Nanobody variants against a DUF306 domain-containing protein

The target is a DUF306 domain-containing protein from an unclassified Pseudonocardia.

Target sequence: MTTTPADLTGRWVPADGTAQGRAFAELADGGGWTGSDGCNRLRGTWSAGPGGAFAGTCGPTTRMACENVPIGRWFECAATAVVERDVLVLRDGAGTELARMVRGGAPGR

Starting nanobody, numbered sequentially along the chain: EVQLVESGGRLVRTGGSLRLSCAASGFTVNDYTMGWFRQAPGKEREVVAAILAGSTKQWHADSVKGRFTISRDNAKNTVYLQMNSLKPEDTAVYYCAAFKGAYFAEEYVDYWGQGTQVTVSS

In silico complex, binder last:
Amino acid sequence: MTTTPADLTGRWVPADGTAQGRAFAELADGGGWTGSDGCNRLRGTWSAGPGGAFAGTCGPTTRMACENVPIGRWFECAATAVVERDVLVLRDGAGTELARMVRGGAPGR
Amino acid sequence: EVQLVESGGRLVRTGGSLRLSCAASGFTVNDYTMGWFRQAPGKEREVVAAILAGSTKQWHADSVKGRFTISRDNAKNTVYLQMNSLKPEDTAVYYCAAFKGAYFAEEYVDYWGQGTQVTVSS
């Protein structure tokens, strides 16, 4: 109802500052996303719908160990994505919060 | 030329099951997020299920979760809606749709089918 692609498209980083902004997801209007878990490049798809409905996938990725942020898992598990005061909140099908993300680029990269 | 042709709608009893099919031509269903809408008499059309482009990941509205399953057969270029444990409130015209982007809502539909009637009796 109030959610549009513009509410979700663009660049999101973990709200808690994990990985100092090196982890991110960039959601495109066409339903693709790309990003990083801190050191591995990620890509996948997303769709959103009424009432905050959200569904996402994460494709194959390298598995380098670092300060990994599980953005791919967040998008794969998310059932809702709601932006509240510029904070993207992802929840699973049971309503459990998976993550909070904010707009932005990677600081200090 | 793009076409979406739904089939399989019919009268079923409460508790019954029904599988709807949506055969597509003129485009590849795997390239689109595909969905099913329904419209009951006197109500607004609502999305009940969607399946994401290029994947098996799916979404279902709360009103049908656990009862309906959307799926895609890429070899047949066809999308299905399996409907189980049907209730009288599921009575509606069901429409197949292809979405032109990431948002699966009526205003973002590129292609609609003509609809198939499902009637659930007590």

Every structure here is predicted, and every outcome comes from comparing modelled interfaces, with nothing measured.

Trial 1. We begin in the binder's CDR3 loop, with Tyr103 to Ile and Tyr108 to Ile. Both rings rest on target Pro5, and Tyr103 also touches target Thr3, Ala48 and Gly49, hydrogen-bonding to the Thr3 backbone. The pair is computed to be strongly unfavorable, and no reliable binding arrangement emerges. Isoleucine probably cannot cover what a flat ring covers, though either replacement could be responsible.

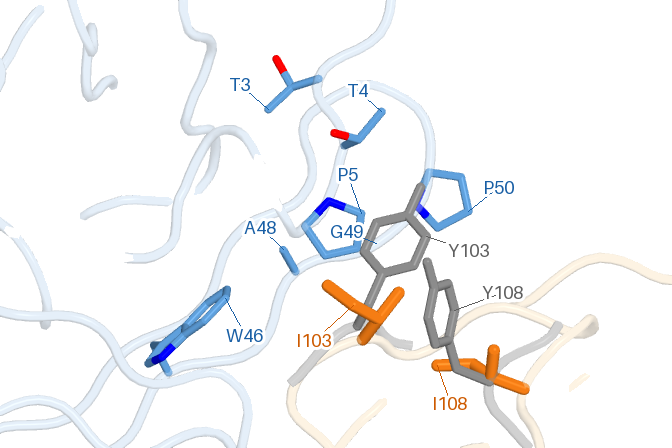
Tyr103 to Ile and Tyr108 to Ile near target Thr3 and Pro5, with old side chains gray, new ones orange and target residues blue. These views use one predicted model apiece and draw its polar contacts as dashes; the description keeps to bonds found in a majority of the models.

Trial 2. Next come Ala102 to Lys and Phe104 to Asn. Ala102 touches target Trp46 and makes backbone hydrogen bonds with target Asp29 and Ala48. Phe104 covers target Ser47 through Pro50 and Ala53, and also pairs with the Ala48 backbone. In silico, this variant greatly underperforms the incumbent, our best design so far, which is still the starting sequence. Its placement is uncertain. Crowding by lysine, loss of the ring, or both may be the cause.

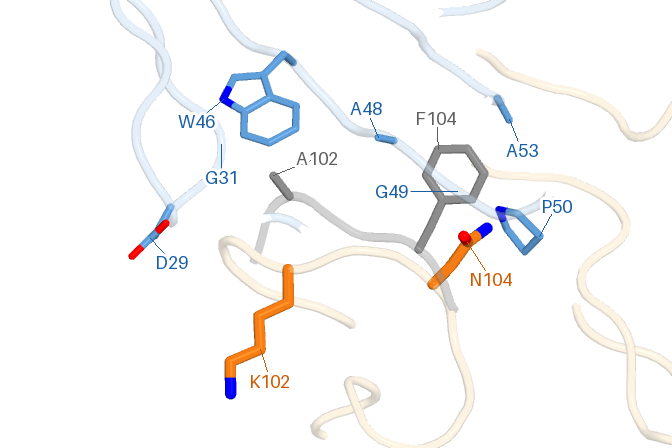
Ala102 to Lys and Phe104 to Asn, overlaid on the incumbent's pose near target Asp29, Trp46 and Ala48.

Trial 3. Now take Tyr103 to Asp alone, at the ring lying against target Thr3, Pro5, Ala48 and Gly49. This is computed to be highly unfavorable, leaving no dependable complex. A short, charged side chain is likely a poor partner for this largely nonpolar patch.

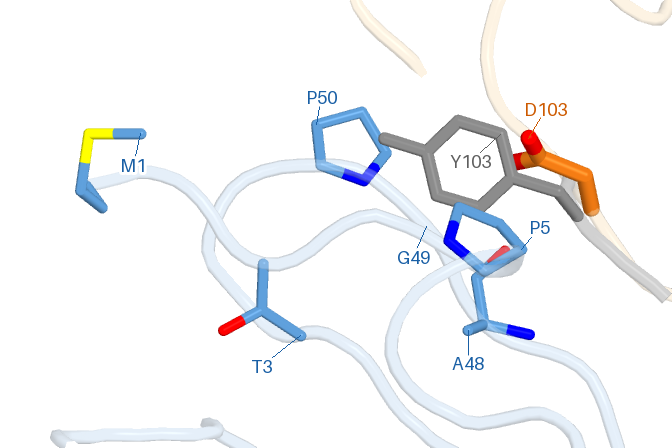
Tyr103 to Asp beside target Thr3, Pro5, Ala48 and Gly49.

Trial 4. In CDR2, Leu52 to Lys changes a residue that sits against target Trp46, Ser47, Ala55 and Gly56. The variant underperforms severely in silico and cannot be placed with confidence. Burying a charge against these target strands is plausibly costly.

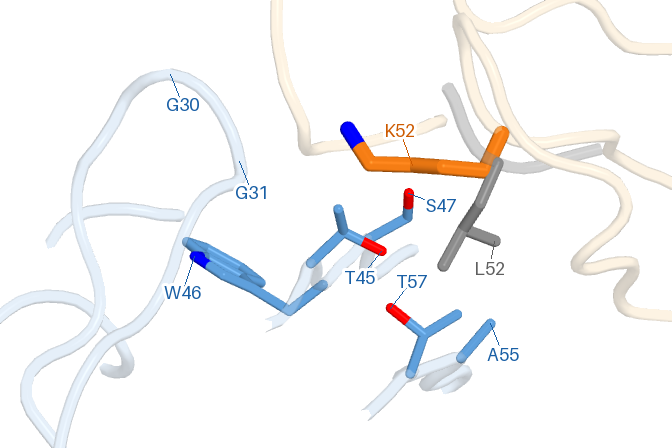
Leu52 to Lys near target Trp46, Ser47 and Ala55.

Trial 5. Phe104 to Tyr adds a hydroxyl to the ring covering target Ser47 through Pro50 and Ala53. That small addition is computed to be very unfavorable. With no trustworthy pose to inspect, we can only infer that the ring's tip lacks room, or a partner, for a polar group.

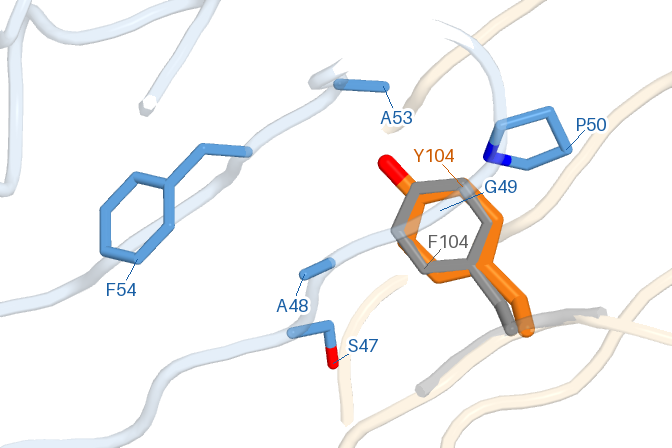
Phe104 to Tyr among target Ser47, Gly49, Pro50 and Ala53.

Trial 6. We pair Ala102 to Pro with Val109 to Ala. Ala102 meets target Asp29, Trp46 and Ala48, while Val109 has no lasting contact. The combination outperforms the incumbent in silico, and both replacements carry forward. Pro102 gives up the hydrogen bond to target Asp29, keeps the one to Ala48, and nestles against target Asp29, Gly30, Gly31 and Trp46. Binder Ala105 takes over from Phe104 against target Pro50, and Ala109 makes no steady contact. Proline may fill space and stiffen the loop, but its contribution is not isolated.

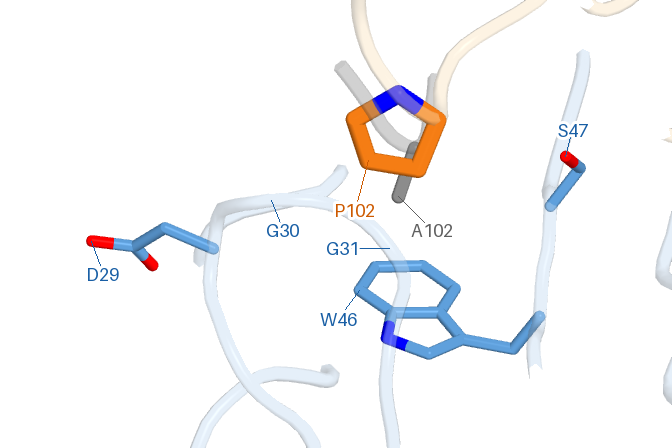
Ala102 to Pro beside target Asp29, Gly30, Gly31 and Trp46.

Trial 7. Consider Tyr103 to Ala with Phe104 to Leu. Both rings touch target Ala48 and Gly49, with Tyr103 extending to target Pro5 and Phe104 to target Ser47 and Ala53. The design underperforms by a wide margin in silico, and its position on the target is unresolved. Nonpolar character alone seems insufficient at one or both sites.

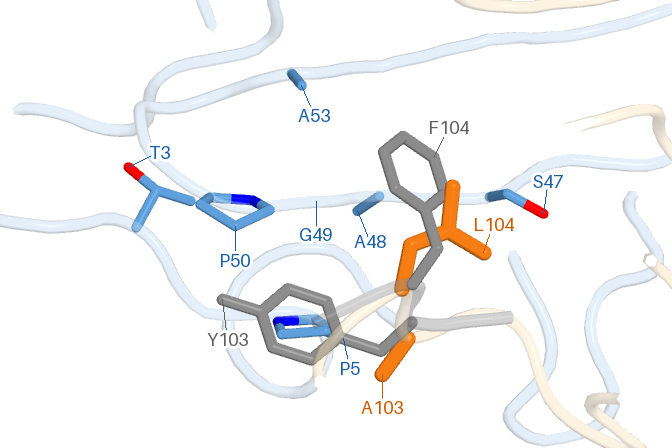
Tyr103 to Ala and Phe104 to Leu near target Pro5, Ala48 and Ala53.

Trial 8. Phe104 to Gly removes the side chain lying on target Ser47, Ala48, Gly49 and Ala53. The effect is computed to be sharply unfavorable, with no credible docking. Glycine could still make the backbone hydrogen bond, so the loss probably reflects missing packing or a looser loop.

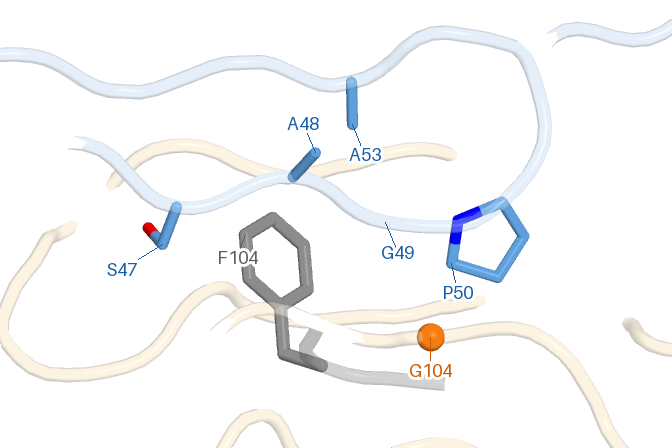
Phe104 to Gly beside target Ser47, Ala48, Gly49 and Ala53.

Trial 9. In CDR1, Thr33 to Val puts a methyl in place of the hydroxyl that hydrogen-bonds to target Ser47. It is computed to be favorable and joins the incumbent. Val33 only grazes that serine, so the contacts do not explain the gain. Perhaps the hydrogen bond fails to repay the cost of taking the hydroxyl out of water.

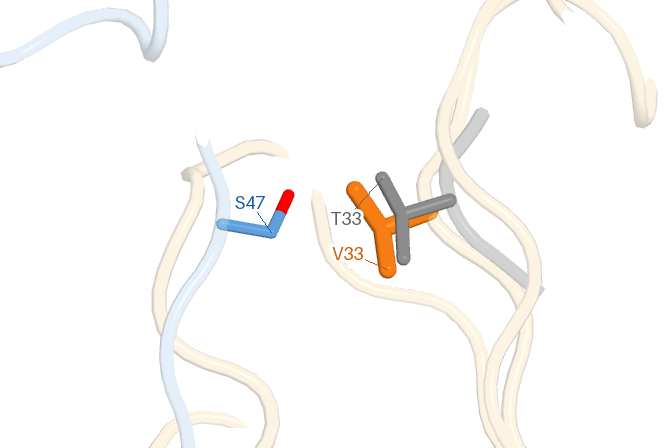
Thr33 to Val next to target Ser47.

Trial 10. Ser55 to Asp introduces a charge at a CDR2 position that just brushes target Thr57. The replacement is computed to be neutral, and the incumbent stays. Aspartate makes equally little contact, suggesting a tolerant edge of the interface.

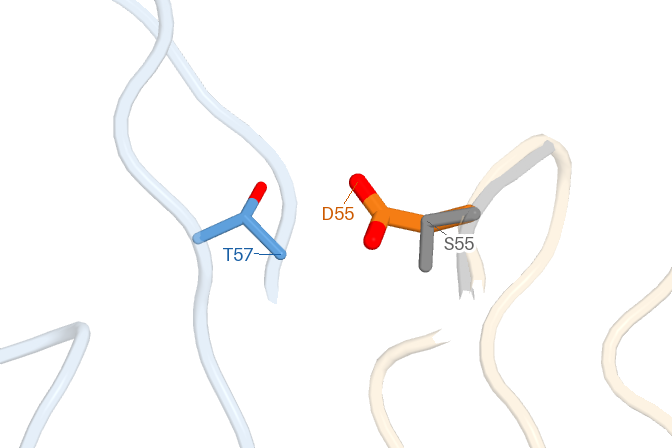
Ser55 to Asp next to target Thr57.

Trial 11. Back in CDR3, we have Tyr103 to Trp and Phe104 to Met. Tyr103 now bonds to the target's Thr3 backbone and touches its Thr4, Pro5, Ala48 and Gly49, while Phe104 covers target Ser47 through Gly49 and Ala53. In silico, the pair underperforms heavily. Trp103 reaches target Leu8 but lacks the hydrogen bond, and Met104 loses target Gly49 and Ala53. Binder Leu52 gains target Gly56, while binder Val47 leaves target Pro50. The added contacts apparently cannot offset the losses, though we cannot divide the blame.

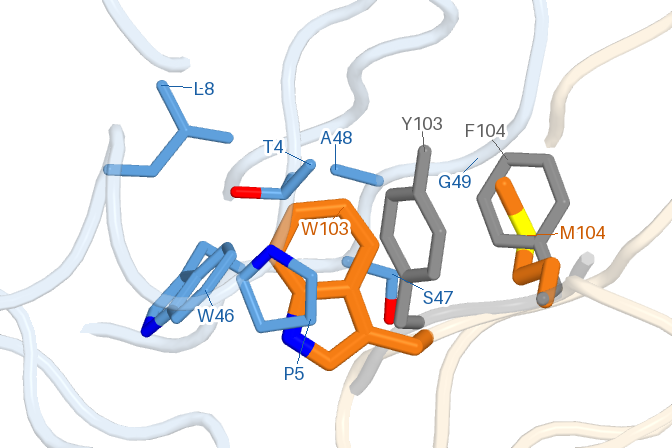
Tyr103 to Trp and Phe104 to Met near target Pro5, Leu8 and Ala48.

Trial 12. Trp59 to Phe comes with Pro102 to Asn. The tryptophan touches target Ala53, and the proline lies along target Asp29 through Gly31 and Trp46. Together they are computed to be unfavorable. Phe59 keeps its contact, while Asn102 bonds to the target's Trp46 backbone but leaves Asp29. Binder Tyr103 loses target Thr3 and Thr4, and binder Tyr108 loses target Pro5. CDR3 may shift without proline, although the smaller ring at 59 could also matter.

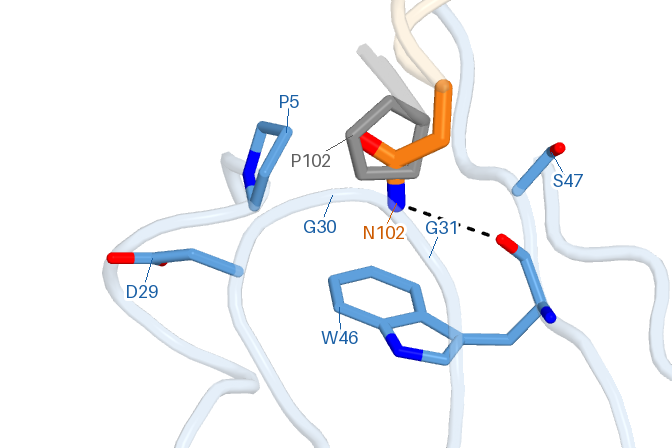
Pro102 to Asn beside target Asp29, Gly30, Gly31 and Trp46.

Trial 13. Here Ser55 to Glu accompanies Phe104 to Met. The serine scarcely reaches target Thr57, whereas the ring covers target Ser47 through Gly49 and Ala53. This variant underperforms the incumbent in silico. Glu55 hydrogen-bonds to target Thr45 and Thr57, and binder Leu52 and Trp59 gain contacts too. Met104, however, keeps only its backbone bond to target Ala48, and neighboring binder residues lose target Gly30 and Pro50. Poorer CDR3 packing plausibly outweighs the additions in CDR2.

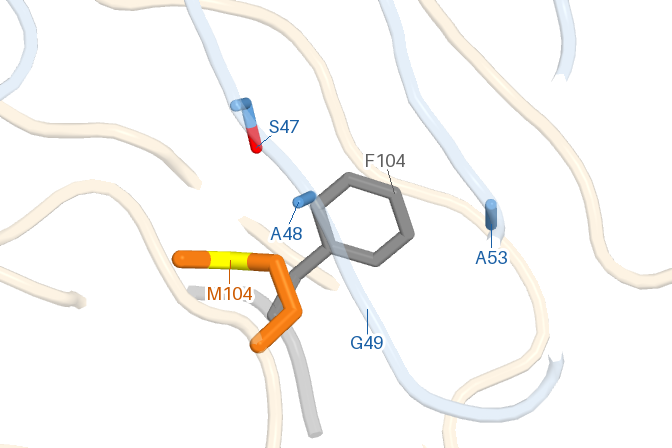
Phe104 to Met near target Ser47, Ala48, Gly49 and Ala53.

Trial 14. Tyr103 to Phe removes the hydroxyl that bonds to the target's Thr3 backbone. The computed result is essentially a tie, so tyrosine stays. Phe103 lies against target Thr3 through Pro5, Ala48 and Gly49, suggesting that the ring matters more than the hydrogen bond.

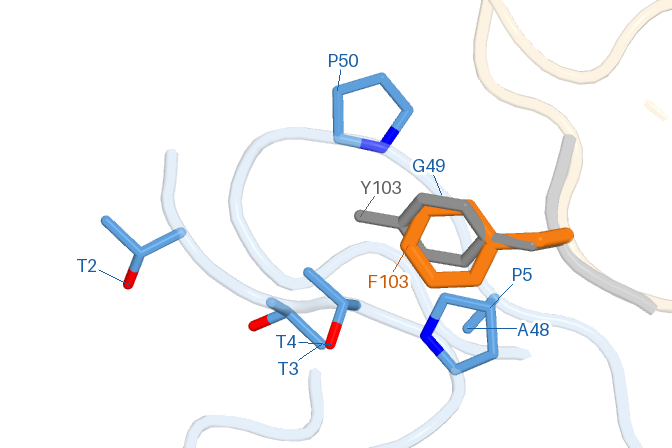
Tyr103 to Phe among target Thr3, Thr4, Pro5 and Ala48.

Trial 15. We turn to Gln58 to Pro and Ala105 to Gly. Gln58 skims target Ala55, and Ala105 rests on target Pro50. Performance in silico is about unchanged, and neither is kept. Both new residues make only glancing contact, while binder Lys57 loses target Ala55 and binder Tyr103 loses target Thr4. Binder Phe104 regains target Pro50, which may compensate.

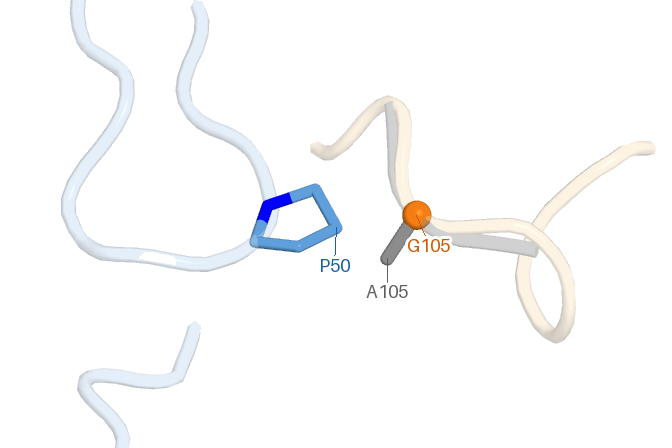
Ala105 to Gly next to target Pro50.

Trial 16. Leu52 to Ile moves the branch point of a side chain now touching target Ser47 and Ala55. It is computed to be unfavorable. Ile52 keeps only Ala55. Binder Tyr103 also shifts, bonding to target Thr4 instead of Thr3 and trading target Gly49 for Trp46. Position 52 appears to depend on shape as well as nonpolar character.

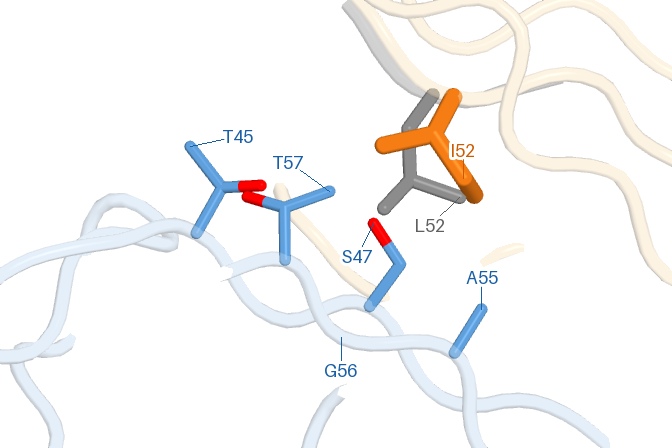
Leu52 to Ile near target Ser47, Ala55 and Gly56.

Trial 17. Tyr108 to Arg exchanges the ring on target Pro5 for a flexible, charged chain. The variant roughly matches the incumbent in silico and is not adopted. Arg108 hardly reaches that proline, and binder Tyr103 loses target Thr3 and Thr4, so these outer contacts seem dispensable.

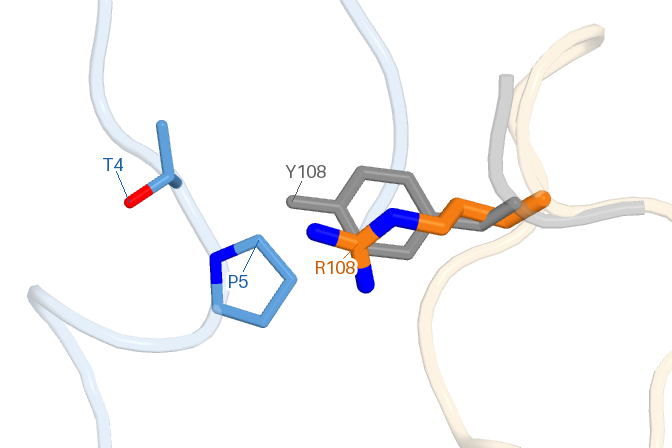
Tyr108 to Arg beside target Thr4 and Pro5.

The best design overall is therefore that of trial 9, carrying Thr33 to Val, Ala102 to Pro and Val109 to Ala. It far outperforms the start in silico, and its interface is predicted with moderate confidence.

Its sequence: EVQLVESGGRLVRTGGSLRLSCAASGFTVNDYVMGWFRQAPGKEREVVAAILAGSTKQWHADSVKGRFTISRDNAKNTVYLQMNSLKPEDTAVYYCAAFKGPYFAEEYADYWGQGTQVTVSS

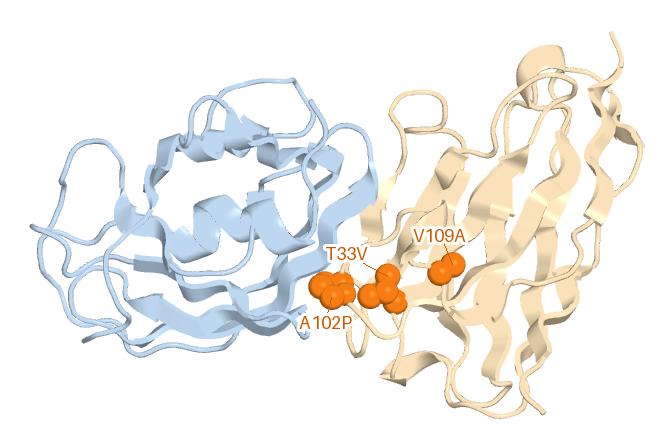
The whole final complex, with the target pale blue, the binder pale orange and side chains that differ from the start as orange spheres.

So what does this target want? The predictions favor a CDR3 whose positions 102 and 104 pair with the backbone of target Ala48, with aromatic rings covering the small residues nearby. At binder position 104 they favor phenylalanine, and at 103 either tyrosine or phenylalanine. They also favor leucine at 52, valine at 33 and proline at 102, although proline's gain is seen only alongside alanine at 109.

Binder Val47, Lys57 and Trp59 extend the modelled interface, with the lysine bonding to the backbones of target Gly56 and Glu76, but none is tested alone. Binder positions 55, 58, 105 and 108 appear more forgiving. The predictions argue against lysine or isoleucine at 52, aspartate at 103, and removing or hydroxylating the ring at 104. Across these variants, closely fitting nonpolar side chains seem to do more for predicted binding than extra hydrogen bonds.